The target was a RuvC-like resolvase from Godonkavirus, or possibly one domain of it. Its site combined the side of a helix with neighbouring strands and loops, offering nonpolar side chains alongside exposed backbone.

Target sequence: METMVVWPETVAILGIDPGKHVGIAHFLLKRGTFGAAHPLLGNGYRLYAHSSTTVTGEENYIQSLHHAVDLLGRVGRADVKVVTCEQFVFTRTSMTGQQKDALIATGALKAWVWKQNDPDMYEFYSQKPSEAKTLVSNDVLKELNLKKYGDKKTDHELMAARHALLFAHKYTNRKITLK

Starting minibinder, 75 residues: SIEIVSEQNKQAADYIYEQIEKYQKIIEETGKDREEAAEELNEKLEKYLTENYKDSDARKILISFAKFNVEQEIQ

In silico complex, binder last:
């Protein structure tokens, strides 16, 4: 019996770690023989290209997210484009300033996706920070060259990369499906 | 505001893609090593962005995007 789902050749992923400092990661997954293979990636996908950065976000946090989404839209032959963002987690103290950043980022990212020329190519996923840290350990980051020994990358851009890789794991191992 | 972000990104992206095309031709015509070409191109693009865009969050994101594209297209 054939599967009813055709797997895309390429998937571009934007990972976001919101906050006072914003982590931004762009990933490209590609099926085939080029790129970094890893046990977390299934269905023949490899990490073909990646980059990450940390920005201050203090004065124009929403504009930085706009730049990140706009640039995701400029990734050429990506068959699917995915935006991942750290999920807001309710606590007993509820809406603290730092917890609000995830809600604001989620709203802004969805709005910027909606304004893209082809919003139907985009999917959005919110993800728990604890799940991202547990699945995507520092050893995993090193195995995929997302973190190098002596690297001065901040926790924020590494956390953005964890979110991008967490989604990649779930999708390529059929733990979630895209619409 | 939307127009400003898109225009700024387009200007930078056009330069990035132009330089990538030039390096792809160099690799094809001379057999230049892809890792060496990527390293040279990354330095060139970061220098261009640093010299032509003010120190800002937008510039940091563009520099990161340049590295992403060089890895995708050259390596």
């Amino acid at each position: 019996m054939e599967t009813m789902v055709v797997w895309p050749e390429t998937v571009a992923i934007l990972g976001i770690d919101p906050g006072k400092h914003v982590g931004i990661a762009h990933f490209l997954l590609k099926r085939g023989t080029f790129g970094a293979a890893h046990p977390l990636l299934g269905n023949g996908y490899r990490l073909y290209a990646h980059s990450s950065t940390t920005v201050t976000g203090e004065e124009n946090y929403i504009q930085s997210l706009h730049h990140a989404v706009d640039l995701l839209g400029r990734v050429g032959r990506a068959d699917v484009k995915v935006v991942t963002c750290e999920q807001f987690v309710f606590t007993r103290t509820s809406m603290t300033g730092q917890q609000k950043d995830a809600l604001i980022a989620t709203g802004a990212l969805k709005a910027w996706v909606w304004k893209q020329n082809d919003p139907d190519m985009y999917e959005f996923y919110s993800q728990k920070p604890s799940e991202a840290k547990t699945l995507v350990s520092n050893d995993v980051l090193k195995e995929l060259n997302l973190k190098k020994y002596g690297d001065k990358k901040t926790d924020h851009e590494l956390m953005a990369a964890r979110h991008a890789l967490l989604f990649a794991h779930k999708y390529t191992n059929r733990k979630i499906t895209l619409k | 505001s939307i127009e400003i972000v898109s225009e700024q990104n387009k200007q930078a992206a056009d330069y990035i893609y132009e330089q990538i095309e030039k390096y792809q031709k160099i690799i094809e015509e001379t057999g230049k090593d892809r890792e060496e070409a990527a390293e040279e191109l990354n330095e060139k693009l970061e220098k261009y962005l640093t010299e032509n865009y003010k120190d800002s969050d937008a510039r940091k994101i563009l520099i990161s995007f340049a590295k992403f594209n060089v890895e995708q297209e050259i390596q």

The binder's first helix lay along target H66, H67, D70 and R74. Its third helix placed I61, F65 and F68 against a surface that included target I24, V55, L71 and L28. All structures and effects described here came from computation, and none was measured experimentally. Each step made one or more swaps in the current lead, the best binder up to that point.

## Step 1: Position 65

The swap F65→K was predicted to diminish binding greatly. The phenylalanine had rested against target L71 and R74, whereas the lysine variant could not be placed reliably. A positive charge probably suited neither the leucine nor the arginine.

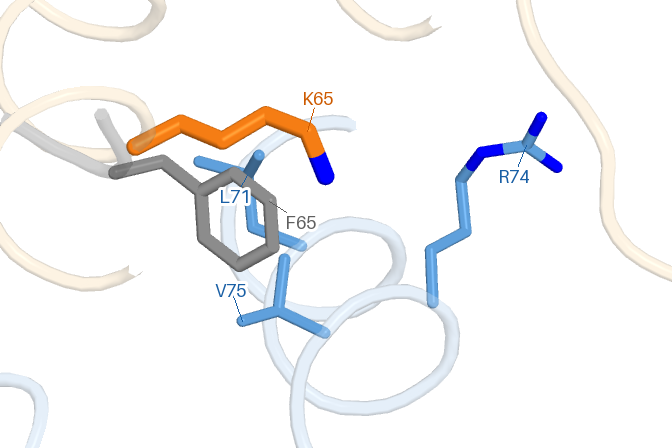
F65→K near target L71, R74 and V75, with the old side chain gray, the new one orange and target residues blue. In every panel, a dashed line is a polar contact in that particular model; the text goes by what most predictions agree on, which may be fewer bonds.

## Step 2: Position 62

With L62→I, the design was predicted to bind better and became the current lead. Isoleucine only grazed target L71, which leucine had pressed against, but binder Q8 now met target H67 and binder I61 reached target A68. The different branching may have let these neighbours settle closer.

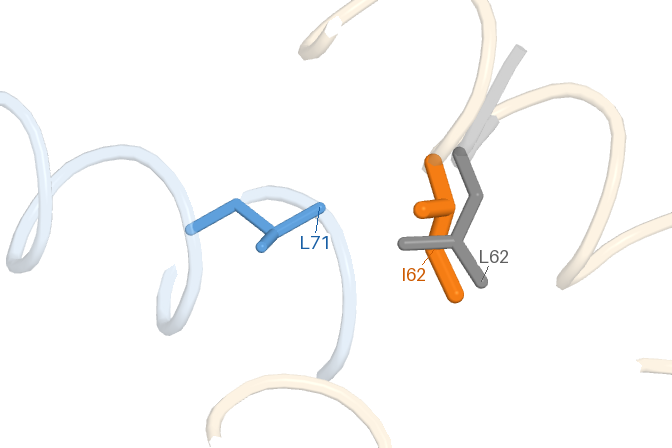
L62→I beside target L71.

## Step 3: Positions 10 and 65

The K10→W + F65→V variant was predicted to bind far worse. The lysine had brushed target R74 and the phenylalanine had covered target L71; afterwards, no dependable arrangement emerged. Valine may have been too short, although the bulky tryptophan could also have contributed.

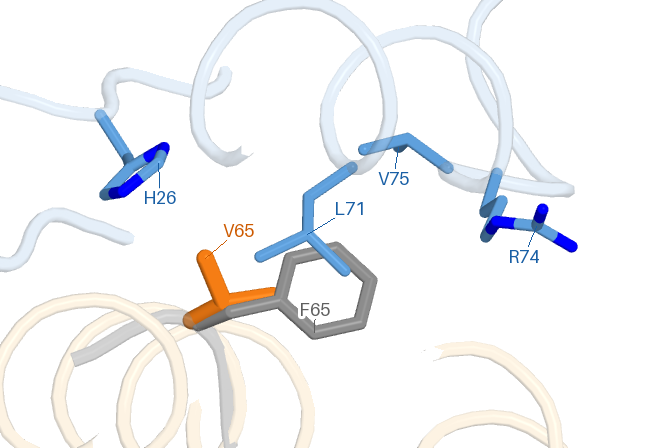
F65→V, overlaid on the earlier pose, with target H26, L71, R74 and V75.

## Step 4: Positions 10 and 65 again

Together, K10→R + F65→L were predicted to diminish binding sharply. Leucine kept contact with target L71 and added L28 and V75, but the new arginine brought a like charge near target R74. The binder shifted, and its S6 and N9 lost hydrogen bonds. Repulsion, altered packing or both could have been responsible.

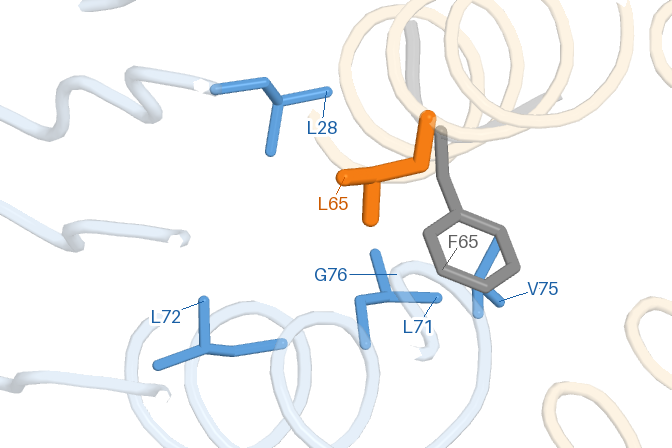
F65→L near target L28, L71 and V75, with the old binder overlaid on the new pose.

## Step 5: Positions 24, 64, 65 and 71

Much worse binding was predicted for Q24→Y + S64→T + F65→M + E71→I. Methionine spread over target L71, L72 and V75, while position 24 still had no lasting contact. Threonine and isoleucine gave up hydrogen bonds to target S51 and H50, respectively, and the binder moved. Extra nonpolar contact apparently could not replace this polar attachment to the strand.

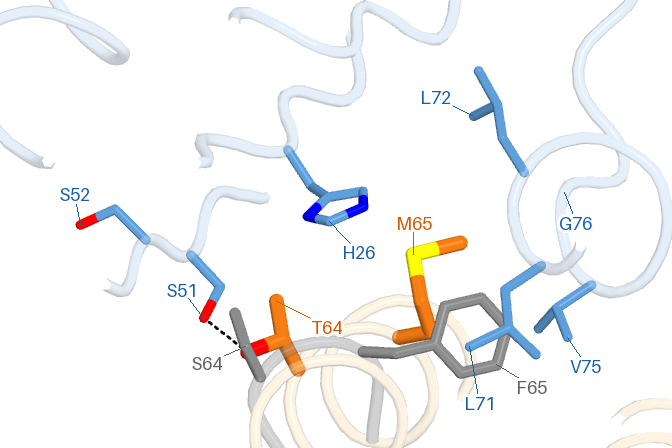
F65→M + S64→T with target S51, L71, L72 and V75.

## Step 6: Positions 5, 57, 61 and 71

The combination V5→S + D57→P + I61→V + E71→L was predicted to bind far worse. Position 5 let go of target Q63 and H66, and the shorter residue 61 no longer reached target I24 and V55. Proline found a backbone hydrogen bond to target S64, but bonds to the target backbone at T56, G57 and H50 disappeared. No single loss could be isolated as the cause.

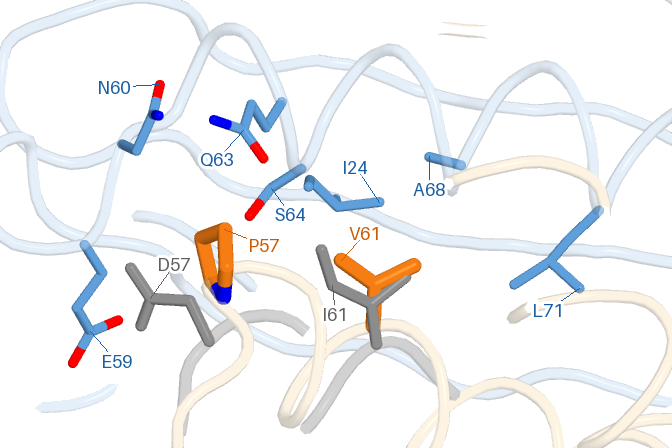
I61→V + D57→P with target I24, N60, Q63, S64 and A68.

## Step 7: Position 72

On its own, Q72→I was predicted to diminish binding severely. Glutamine had lain against target L28 and Y48, with a backbone hydrogen bond to the latter. The variant yielded no trustworthy placement, leaving the cause unclear.

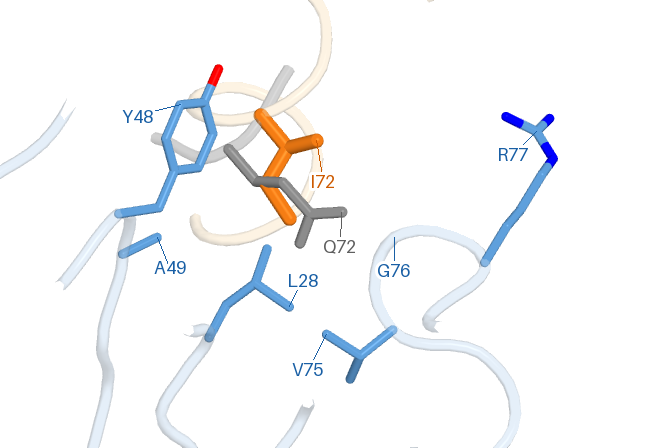
Q72→I near target L28, Y48 and A49.

## Step 8: Positions 2 and 69

The pair I2→S + N69→Q was predicted to boost binding, and both swaps were kept. Serine stayed against target W112 and K115 but left H66. Position 69, previously without a steady partner, now skimmed target V75 and G76. These small changes did not clearly explain the gain.

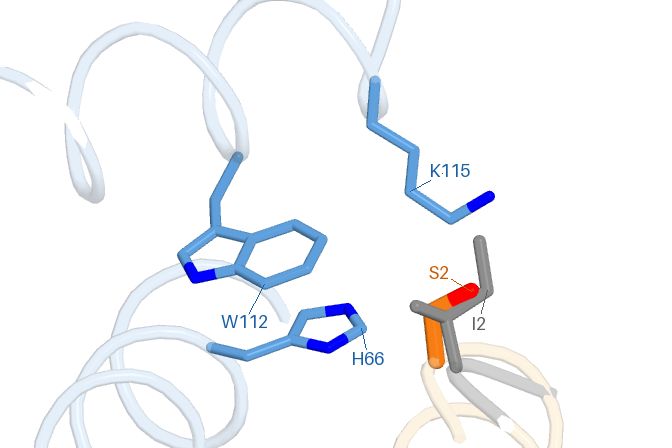
I2→S with target H66, W112 and K115.

## Step 9: Positions 58 and 72

After A58→Q + Q72→R, the design was predicted to bind worse. Position 58 remained on target H67, and arginine added hydrogen bonds to the backbone of target V75 and R77, while binder S2 lost target K115. Placing one arginine against another may have cost more than the new bonds returned.

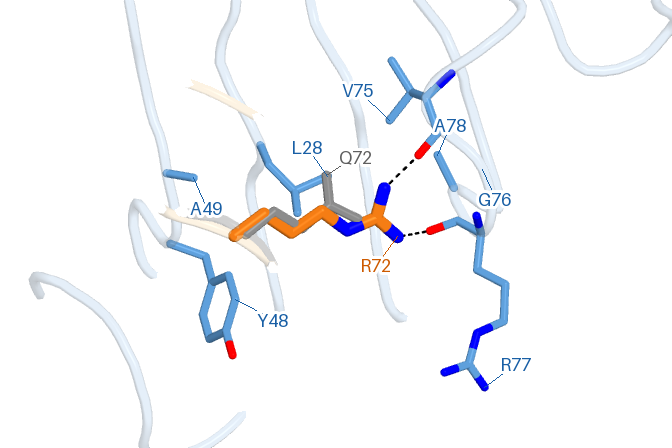
Q72→R with target L28, Y48, V75 and R77.

## Step 10: Position 65

A large drop in binding was predicted for F65→W. The bigger ring lay on target H26 and V75 instead of L71 and R74, and binder S2 and N9 lost packing contacts. In this setting, tryptophan seemed unable to take the phenylalanine's place against the helix.

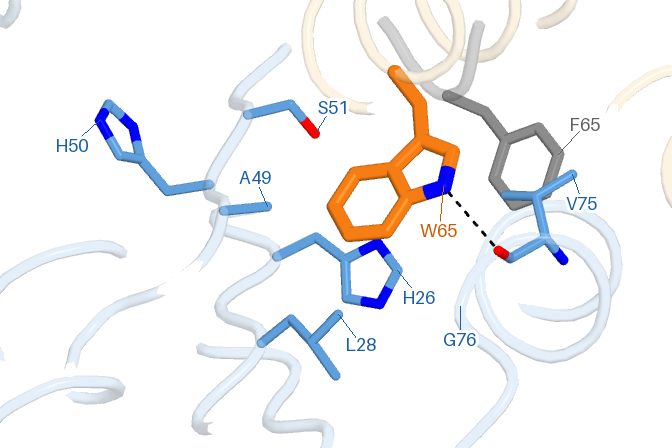
F65→W near target H26, L28 and V75.

## Step 11: Positions 6, 65, 72 and 73

The set S6→K + F65→W + Q72→I + E73→Y was predicted to bind better and became the current lead. This time tryptophan retained target L71 and R74, added V75 and hydrogen-bonded to the L71 backbone, something phenylalanine's ring cannot do. Position 6 kept its backbone bond to target R74, isoleucine held target L28 but not Y48, and tyrosine gave up a salt bridge to target R77.

Two swaps that had fared badly alone were thus accepted in company. The accompanying changes may have let the ring seat differently, but none could be credited individually.

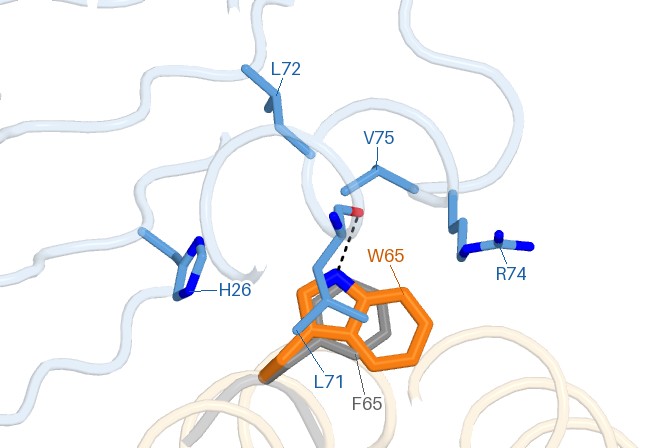
F65→W with target L71, R74 and V75.

## Step 12: Position 65

W65→R was predicted to diminish binding greatly. The binder adopted a different pose, with arginine against target S51 and bonded to the S52 backbone, abandoning the tryptophan's patch at target L71, R74 and V75. As with lysine, a positive side chain seemed ill suited to that patch.

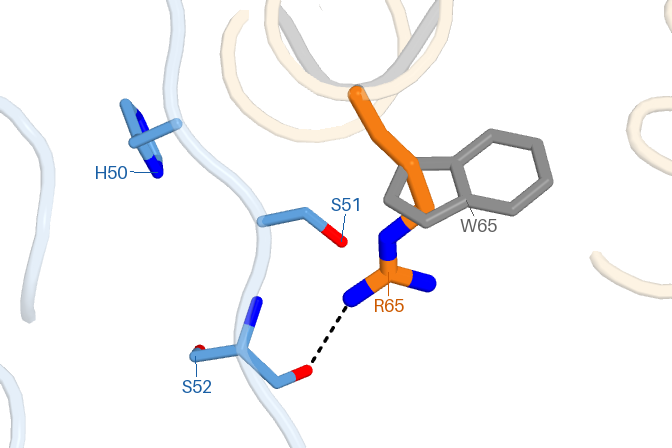
W65→R near target H50, S51 and S52, with the old binder overlaid on the new pose.

## Step 13: Positions 13 and 55

The design carrying A13→M + D55→P was predicted to bind much worse. Methionine reached target L71, where alanine had only brushed R74. Proline removed a like charge beside target E59, but also a hydrogen bond to target Q63. Binder V5 lost target Q63, H66 and H67, suggesting that the first helix had been nudged away.

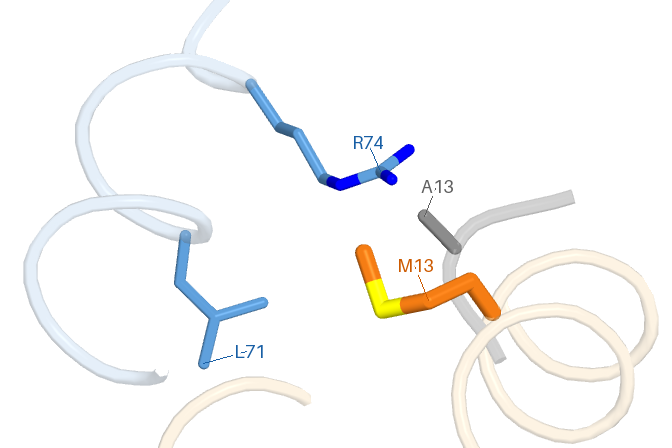
A13→M beside target L71 and R74.

## Step 14: Positions 5, 60, 61 and 65

Binding was predicted to diminish steeply with V5→Q + K60→H + I61→T + W65→Y. Glutamine added hydrogen bonds to target Q63 and H66, and histidine bonded to target E59 in place of the T54 backbone. Threonine lost target I24 and V55, while tyrosine stayed on target L71 but left V75 and bonded to the R74 backbone instead. The new polar contacts probably failed to repay the lost nonpolar burial.

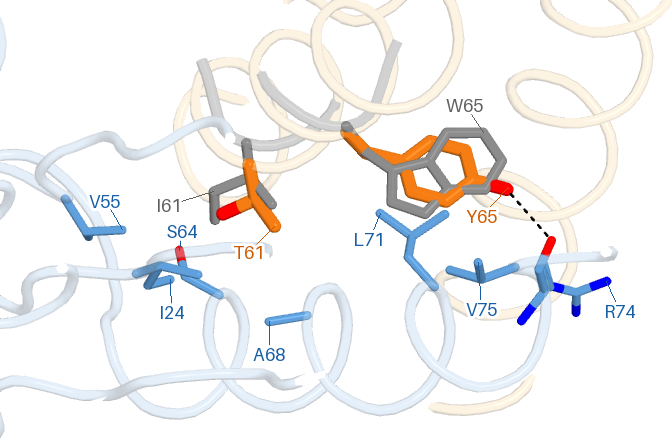
I61→T + W65→Y with target I24, V55, A68, L71 and R74.

## Step 15: Positions 60, 61, 68 and 71

With K60→F + I61→M + F68→A + E71→L, the binder was predicted to bind far worse. Alanine kept only a glancing contact with target L28, where phenylalanine had spanned target H26, F27, L28, A49 and H50. Methionine left target I24 and V55 for L71, bonds to the target backbone at T54 and H50 vanished, and the binder shifted. It had apparently lost much of its hold on the strands.

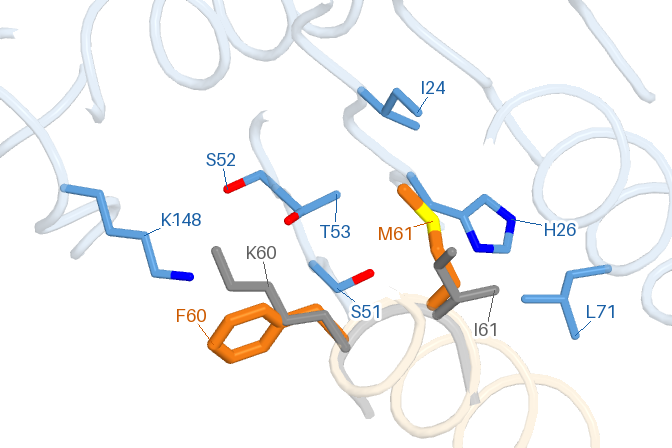
I61→M + K60→F near target I24, T53 and L71, with the old binder overlaid on the new pose.

## The resulting design

The best design came from step 11 and carried I2→S + S6→K + L62→I + F65→W + N69→Q + Q72→I + E73→Y. It was predicted to bind far better than the starting binder, and its interface was modelled with confidence.

Final sequence: SSEIVKEQNKQAADYIYEQIEKYQKIIEETGKDREEAAEELNEKLEKYLTENYKDSDARKIIISWAKFQVEIYIQ

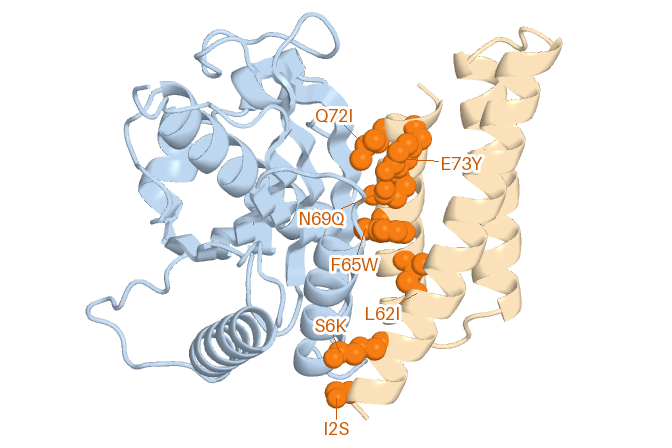
The final complex, with the target pale blue, the binder pale orange and side chains that differ from the start as orange spheres.

The predictions favored a nonpolar ridge on the binder's third helix: isoleucine at 61 against target I24 and V55, an aromatic ring at 65 against target L71, and phenylalanine at 68 across the strands. Phenylalanine served at 65, while tryptophan was favored only alongside the swaps at 6, 72 and 73. Isoleucine was preferred to leucine at 62.

Around this ridge, the favored design used polar D57, K60, S64 and E71 to hydrogen-bond along target H50 to T56, largely to its backbone. On the first helix, V5 covered target Q63, H66 and H67, N9 bonded to target H67 and D70, and Y17 bonded to the target backbone at R74 and G76.

The predictions disfavored a positive charge at binder position 65. They also went against aliphatic residues there, smaller residues at 61 or 68, arginine next to target R74 or R77, and nonpolar replacements for the hydrogen-bonding rim, although these lessons rested on swaps made in combination.